# Reshaping an antibody against an ABM domain protein

The starting design is an antibody Fv with no reliably predicted position on its target, an ABM domain-containing protein from Actinomycetota. All structures and outcomes here are computed, and none comes from a laboratory assay.

Target sequence, possibly one domain of the protein: MSVVVVAVLTPKPDRRGEVRAALVEAVEATHHEPGCELYSLNENDGAFVFVERWASREALDAHLAGPVLKKLGAVFADAVVDSNVQILSPVAAGDPAKSSV

Starting design: VH: QVQLVQSGAEVKKPGASVKVSCKASGYTFTHYDMNWVRQAPRQGLEWMGMIDRRNGEARYAQKFKDRVTMTRDTSTSTVYMELSSLRSEDTAVYYCARQKHLYIFYLIDYWGQGTLVTVSS VL: DIVMTQTPLSLSVTPGQPASISCRSSESLLGFGGFYNLYWYLHKPGQPPQLLIYLADVRYSGVPDRFSGSGSGTDFTLKISRVEAEDVGVYYCMQLSESSATFGGGTKVEIK

Here is the predicted structure of the unmutated complex.
Amino acid sequence: MSVVVVAVLTPKPDRRGEVRAALVEAVEATHHEPGCELYSLNENDGAFVFVERWASREALDAHLAGPVLKKLGAVFADAVVDSNVQILSPVAAGDPAKSSV
Amino acid sequence: QVQLVQSGAEVKKPGASVKVSCKASGYTFTHYDMNWVRQAPRQGLEWMGMIDRRNGEARYAQKFKDRVTMTRDTSTSTVYMELSSLRSEDTAVYYCARQKHLYIFYLIDYWGQGTLVTVSS
Amino acid sequence: DIVMTQTPLSLSVTPGQPASISCRSSESLLGFGGFYNLYWYLHKPGQPPQLLIYLADVRYSGVPDRFSGSGSGTDFTLKISRVEAEDVGVYYCMQLSESSATFGGGTKVEIK
Repeated sequence: MSVVVVAVLTPKPDRRGEVRAALVEAVEATHHEPGCELYSLNENDGAFVFVERWASREALDAHLAGPVLKKLGAVFADAVVDSNVQILSPVAAGDPAKSSV
Repeated sequence: QVQLVQSGAEVKKPGASVKVSCKASGYTFTHYDMNWVRQAPRQGLEWMGMIDRRNGEARYAQKFKDRVTMTRDTSTSTVYMELSSLRSEDTAVYYCARQKHLYIFYLIDYWGQGTLVTVSS
Repeated sequence: DIVMTQTPLSLSVTPGQPASISCRSSESLLGFGGFYNLYWYLHKPGQPPQLLIYLADVRYSGVPDRFSGSGSGTDFTLKISRVEAEDVGVYYCMQLSESSATFGGGTKVEIK
């Protein structure tokens, strides 16, 4: 069963560029991981937002245990001031082409 | 710069209560959980509980749950820990310590200066 | 509650010599993402505790590279490759979950 993740990361303002570069690198690496169906980095003035879809909870758990997240953790310890991670189940409604992430 | 400034030392008698304050500055108060940790003389560090950054709900170590109340005031960026029914073994230095959320893991990164509470007859 | 056991209780170290501190938890500290929820602190008299290592093996910002952490499951180690005078104090391991924390009993490190 597919799993949706929304992750909001708030960088230190003076470290935003460094964080952005690390997240872009993580996107490129994550797209090669088994079960990654979507891994989309988005941003506004104050935050970075991932929207993700994984083929299964097992695939998501492997990603979370993997080297990409371990490398990001080192950057986040110093350069990120808050995060909010939501692990979600899709709700089937309306046109699948418009309601699916 | 980040500061956690705690209230001054207190002397209490057995059976009384103490309320220690911890005022935060230099960061967005509601982005961090706040922990309370104590150290009795010649003892190790002992976690007492924490206040959740988002909803202000407290969670307590089993040992203290019947005697401790942790609260916060977001308008003054201050956290409080109240310990009741004091005993001599509650003599300790009490620390507040903030907890950072880093994606899927947590980090306690900054501590207050400590507050000595002495319980004696 | 998770019990954290440190050994040894104290170390007396000649300056420049290595030191090794062991920490064992009563249950696995494996958390989300395959990270171990294991932390190391140094507590010097008159100062608040300072973070050295988080997630078992990641050095905190500003911590000298002579400090290193390792381990997995229930068994963890802090190593100081070359002890200096400023390293004197009591070292604590700690487990941290989203709703609780537990410290080890501490290891006192002194210079002889």

HC and LC mark the antibody's heavy and light chains, each numbered sequentially rather than by an antibody scheme. Every round modifies the best design so far and is compared with it.

## Round 1

What does HC Tyr103→Leu / LC Tyr54→Thr do?

The pair is predicted to diminish binding, so the starting design stays. It removes aromatic rings from CDR-H3 and the LC framework, but neither design can be placed reliably, so contacts cannot explain the result.

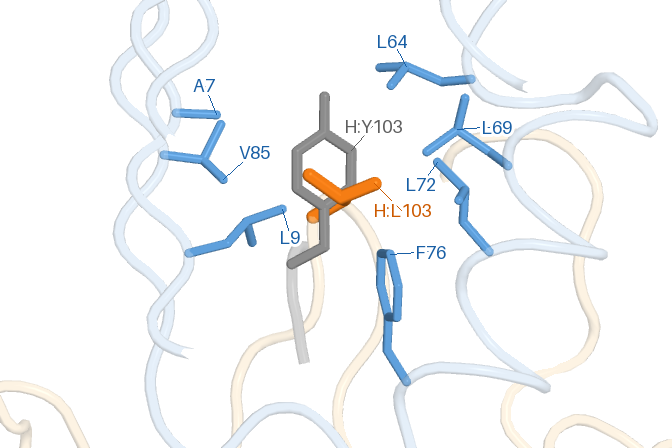
HC Tyr103→Leu, with the old side chain gray, the new one orange, and target residues including Leu9, Leu69 and Phe76 blue. The close-ups each come from a single predicted structure, whose polar contacts are dashed; a bond that most other predictions lack is treated as absent in the text.

## Round 2

How does HC Tyr32→Phe / HC Tyr103→Pro fare?

It is computed to be favorable and is carried forward. The antibody now has a defined position: HC Phe32 in CDR-H1 rests against target Val81, and HC Pro103 in CDR-H3 meets target Leu9, Phe76 and Ser83. Proline may steady the loop against this largely nonpolar patch, though the two changes share the credit.

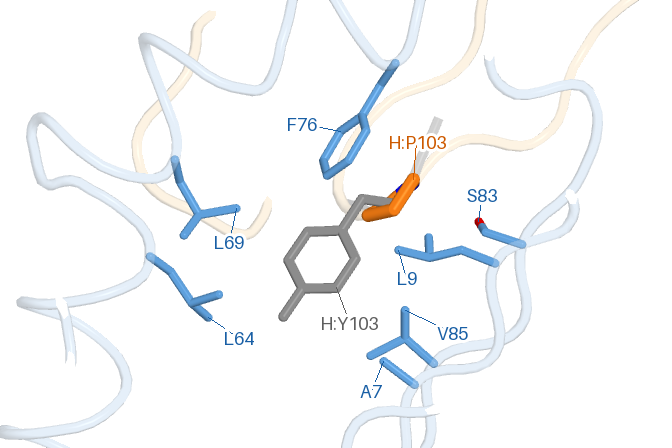
HC Tyr103→Pro with target Leu9, Phe76 and Ser83.

## Round 3

What follows from HC Ile104→Tyr?

Predicted affinity is higher, and the change is kept. Isoleucine at this CDR-H3 position reaches only target Leu69, whereas tyrosine also reaches target Leu64 and Val85. Spanning nonpolar residues of both helix and strand seems to outweigh a lost contact between LC Phe35 and target Lys70.

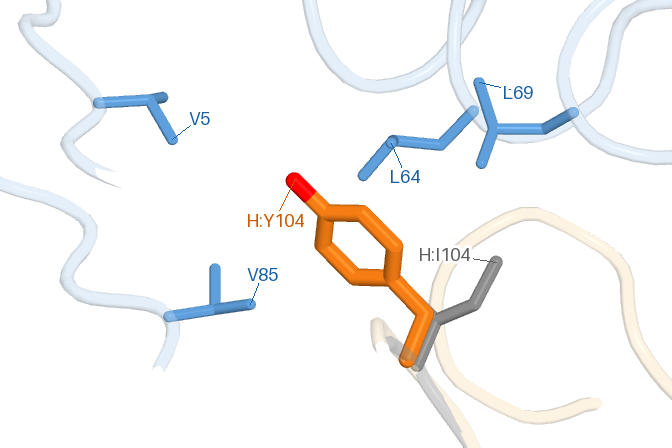
HC Ile104→Tyr with target Val5, Leu64, Leu69 and Val85.

## Round 4

What happens with HC Lys100→Val / HC His101→Tyr?

The design is far less likely to bind, by the model, and is set aside. Beforehand, HC Lys100 hydrogen-bonds to the backbone of target Ala77 and Val80 and touches target Val81, while the HC His101 backbone hydrogen-bonds with target Ser83. Afterward, the antibody has no dependable placement, suggesting that one or both CDR-H3 residues help anchor it.

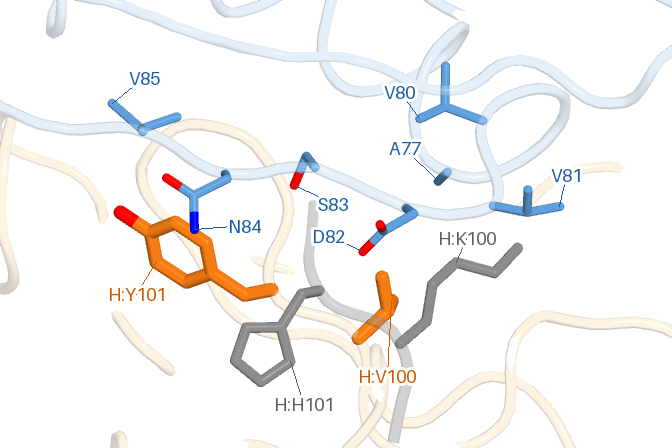
HC Lys100→Val / HC His101→Tyr with target Ala77, Val80, Val81 and Ser83.

## Round 5

Where does HC Arg53→Lys / LC Phe32→Ile lead?

The combination is predicted to boost binding, and both changes stay. In CDR-H2, lysine preserves arginine's salt bridge with target Asp82 but gives up its hydrogen bond to the backbone of target Ser83. In CDR-L1, phenylalanine's packing against target Ile87 gives way to glancing contacts with target Arg57, Asp61, Leu64 and Ile87. These lighter contacts do not readily explain the gain.

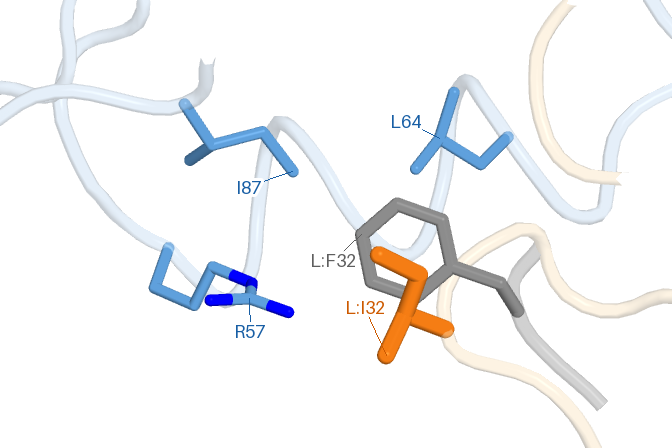
LC Phe32→Ile with target Arg57, Leu64 and Ile87.

## Round 6

What is the effect of HC His31→Tyr / LC Phe35→Tyr?

Together they are predicted to be beneficial and are retained. In CDR-H1, histidine contacts only target Asp82, while tyrosine also covers target Thr10 and Val81, although HC Phe32 loses its own contact with that valine. LC Tyr35 keeps the packing against target Leu69, adds a hydrogen bond to its backbone and reaches target Gly73. Either tyrosine, or both, could account for the gain.

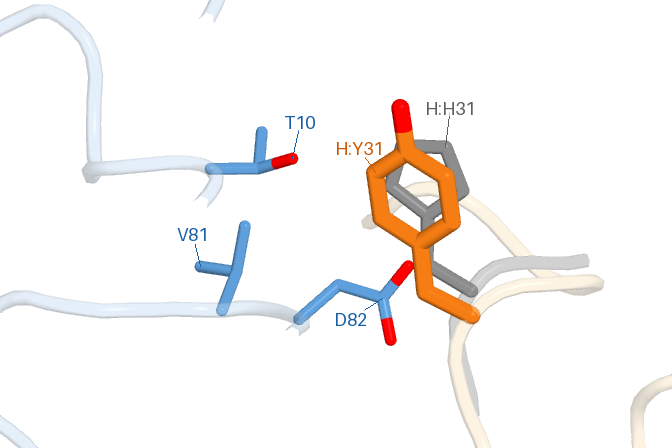
HC His31→Tyr with target Thr10, Val81 and Asp82.

## Round 7

How does the design respond to HC Tyr104→Ile?

Predicted affinity is much lower, so tyrosine stays. Isoleucine holds on to target Leu69 but loses target Leu64 and Val85. HC Phe105 also leaves target Phe76, and LC Tyr35 loses both its interactions with target Leu69. A few contacts appear elsewhere, including a backbone hydrogen bond between LC Gly33 and target Ala65, but apparently cannot replace a ring that may support its neighbors too.

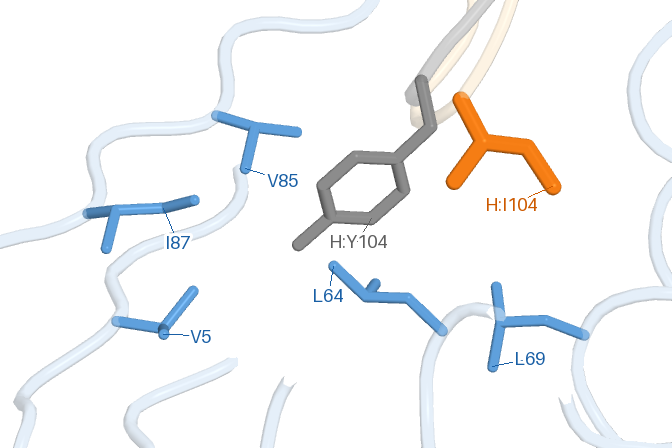
HC Tyr104→Ile with target Leu64, Leu69 and Val85.

## Round 8

What comes of LC Gly31→Asn / LC Tyr35→Phe?

This CDR-L1 pair is computed to be strongly unfavorable and is dropped. LC position 31 makes no lasting target contact with either residue. LC Phe35 still lies against target Leu69 but, lacking the hydroxyl, forms no hydrogen bond to it. Its contact with target Gly73 goes too, as does that of HC Phe105 with target Phe76, while HC Phe32 regains target Val81. The missing hydroxyl may matter, but so may the loss of a flexible glycine.

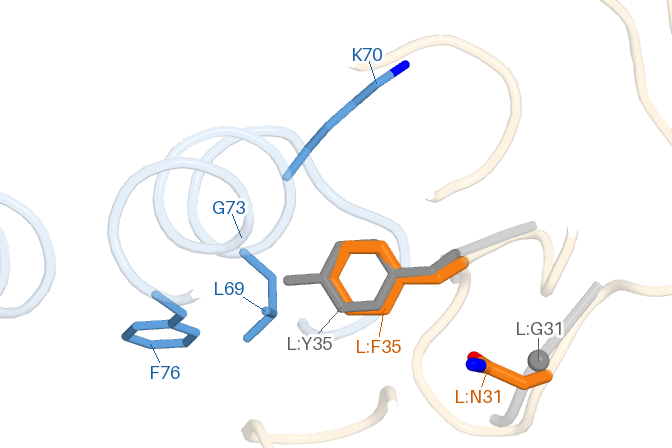
LC Gly31→Asn / LC Tyr35→Phe with target Leu69, Lys70, Gly73 and Phe76.

## Round 9

What does HC Pro103→Met bring?

It is predicted to be highly deleterious, and proline remains. Proline fits against target Leu9, Phe76 and Ser83, whereas methionine leaves the antibody's placement uncertain. Both are nonpolar, so proline's compact shape or restricted backbone is probably what counts.

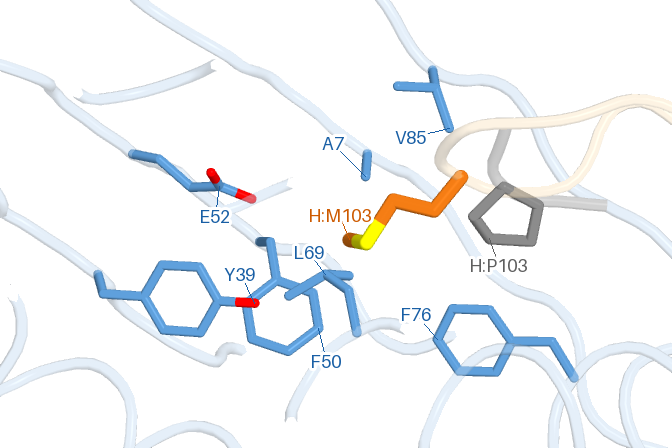
HC Pro103→Met with target Ala7, Phe50, Leu69 and Phe76.

## Round 10

How does HC Pro103→Tyr compare?

The change is predicted to diminish binding sharply and is not kept. Tyrosine retains target Leu9 and Phe76, adds target Ala7, Leu69 and Val85, and hydrogen-bonds through its backbone to target Ser83. However, HC His101 and HC Leu102 each lose a backbone hydrogen bond with that serine, and HC Leu102 leaves target Val80. Although HC Lys53 and LC Tyr35 gain contacts, the larger ring appears to disturb how CDR-H3 lies along the target strand.

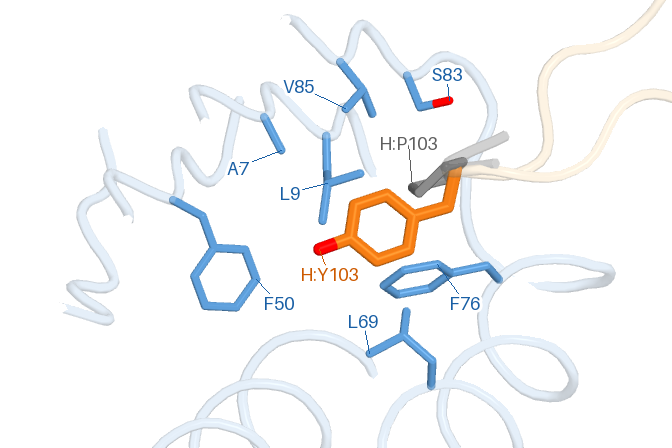
HC Pro103→Tyr with target Ala7, Leu9, Phe76, Ser83 and Val85.

## Round 11

What results from HC Lys100→Ile / LC Gly34→Ile?

By the model, the antibody is much less likely to bind, and neither change stays. HC Ile100 cannot make lysine's hydrogen bonds and only grazes target Val80 and Val81. LC Ile34 presses against target Asp61, Leu64 and Ala65, where glycine makes little contact. The antibody shifts, gaining CDR-L1 contacts while HC Tyr31, HC His101 and HC Leu102 lose some of theirs, seemingly a poor exchange.

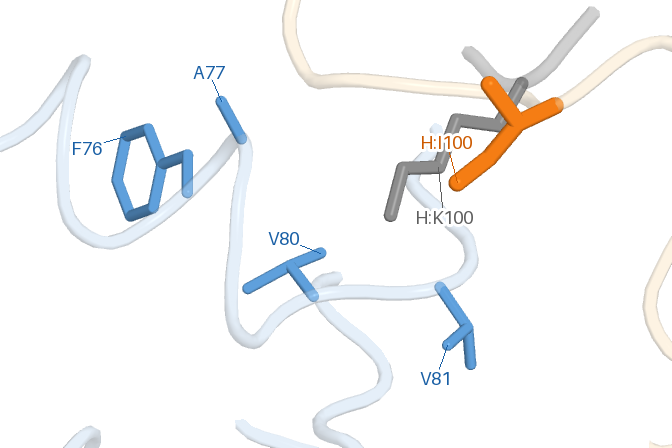
HC Lys100→Ile with target Phe76, Ala77, Val80 and Val81.

## Round 12

How does LC Gly34→Arg / LC Tyr54→Asn turn out?

Predicted affinity is far lower, so the pair is discarded. Arginine sits more firmly than glycine against target Leu64 and Ala65, and LC Val58 picks up target Ala74. Asparagine, however, only brushes target Ala77, which the framework tyrosine covers, and HC Tyr31 loses target Val81. The cost could come from the missing ring or from placing a charge beside nonpolar residues.

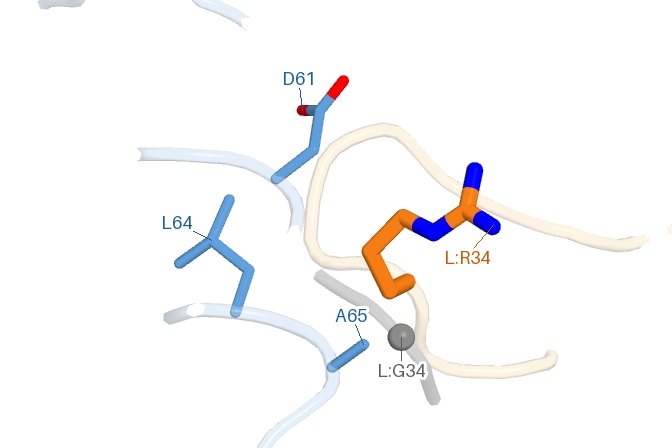
LC Gly34→Arg with target Asp61, Leu64 and Ala65.

## Round 13

What happens with LC Gly33→Ala / LC Gly34→Ala?

The design is more likely to bind, by the model, and becomes the best design so far. Where the glycines skim the helix, LC Ala33 now rests on target Leu64 and LC Ala34 on target Ala65, though LC Tyr35 loses target Gly73. The methyl groups plausibly fill small gaps and make CDR-L1 less floppy.

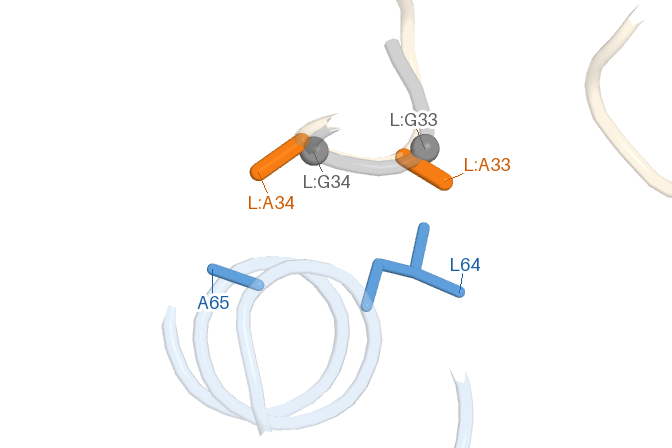
LC Gly33→Ala / LC Gly34→Ala with target Leu64 and Ala65.

## Round 14

What does HC Lys100→Met / LC Ile32→Met do?

It is computed to be unfavorable and is left behind. HC Met100 resembles lysine in shape but lacks its amino group, so the hydrogen bonds to target Ala77 and Val80 give way to faint contact with target Val80 and Val81. LC Met32 stays loosely near target Arg57 and Ile87 but no longer brushes target Leu64. The lost hydrogen bonds are a plausible cause, though the changes are not separated.

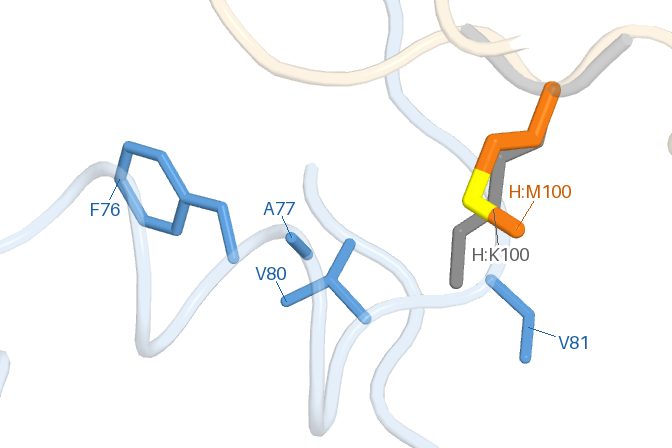
HC Lys100→Met with target Phe76, Ala77, Val80 and Val81.

## Round 15

How does HC Tyr31→His / HC Pro103→Tyr fare?

Restoring these starting residues is predicted to be severely deleterious, and neither is adopted. Beforehand, HC Tyr31 covers target Thr10, Val81 and Asp82, and HC Pro103 meets target Leu9, Phe76 and Ser83. Afterward, no trustworthy arrangement emerges. This agrees with round 10, although histidine may contribute.

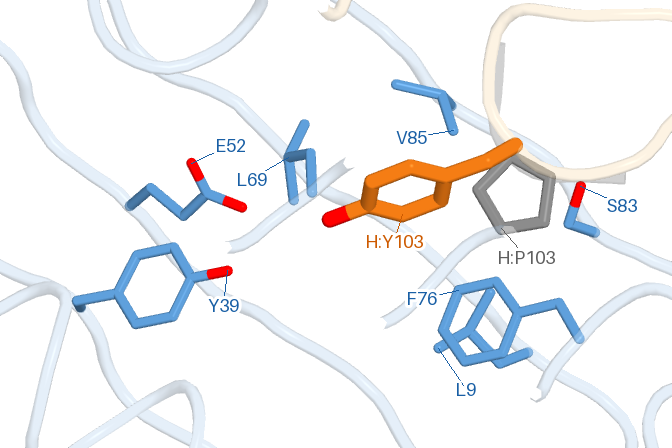
HC Pro103→Tyr with target Leu9, Phe76 and Ser83.

## Round 16

What is the effect of HC Tyr31→Pro?

It is predicted to be roughly neutral, and the best design so far stands. Proline gives up tyrosine's contacts with target Thr10, Val81 and Asp82. Meanwhile HC Arg54 forms a salt bridge with target Asp82 and HC Lys100 reaches target Val81, which may compensate.

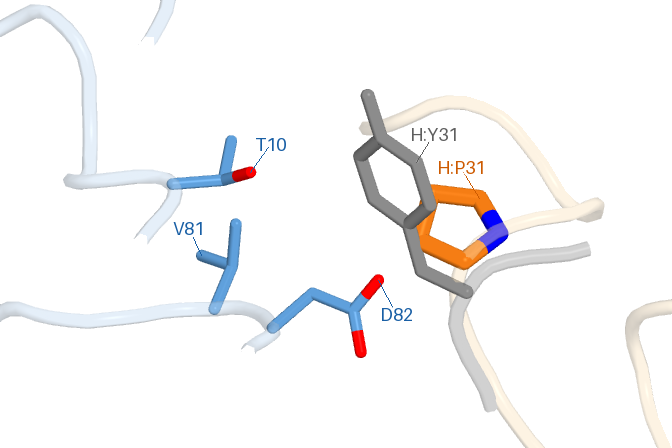
HC Tyr31→Pro with target Thr10, Val81 and Asp82.

## Which design comes out best?

The round 13 design does, with a confidently modelled interface and far higher predicted affinity than the start. It carries HC His31→Tyr / HC Tyr32→Phe / HC Arg53→Lys / HC Tyr103→Pro / HC Ile104→Tyr and LC Phe32→Ile / LC Gly33→Ala / LC Gly34→Ala / LC Phe35→Tyr.

Final design: VH: QVQLVQSGAEVKKPGASVKVSCKASGYTFTYFDMNWVRQAPRQGLEWMGMIDKRNGEARYAQKFKDRVTMTRDTSTSTVYMELSSLRSEDTAVYYCARQKHLPYFYLIDYWGQGTLVTVSS VL: DIVMTQTPLSLSVTPGQPASISCRSSESLLGIAAYYNLYWYLHKPGQPPQLLIYLADVRYSGVPDRFSGSGSGTDFTLKISRVEAEDVGVYYCMQLSESSATFGGGTKVEIK

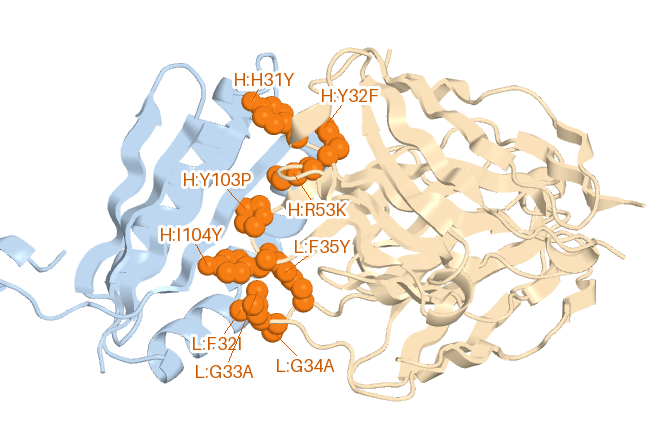
The final complex, with the target pale blue, the antibody pale orange and side chains that differ from the start as orange spheres.

## What does this target want from a binder?

The predictions favor a CDR-H3 that combines backbone hydrogen bonds with nonpolar packing. Single changes give the clearest support to compact HC Pro103, against target Leu9 and Phe76, and broad, aromatic HC Tyr104, across target Leu64, Leu69 and Val85. Around them, the backbones of HC His101 and HC Leu102 bond to target Ser83, while HC Leu102, HC Phe105 and HC Leu107 cover the target helix from Gly73 to Ala77. HC Lys100 donates hydrogen bonds to the target backbone, and every design replacing it fares worse, though each carries a second change.

Paired changes suggest small alanines at LC 33 and 34, a hydrogen-bonding tyrosine at LC 35, a ring at LC 54 and a positive charge at HC 53 facing target Asp82. HC 31 is more tolerant, accepting tyrosine or proline.

The predictions disfavor methionine or tyrosine at HC 103, isoleucine at HC 104 and, less certainly, nonpolar residues at HC 100 or bulky ones at LC 34. Extra contacts do not appear to pay when they cost CDR-H3 its hydrogen bonds to the target.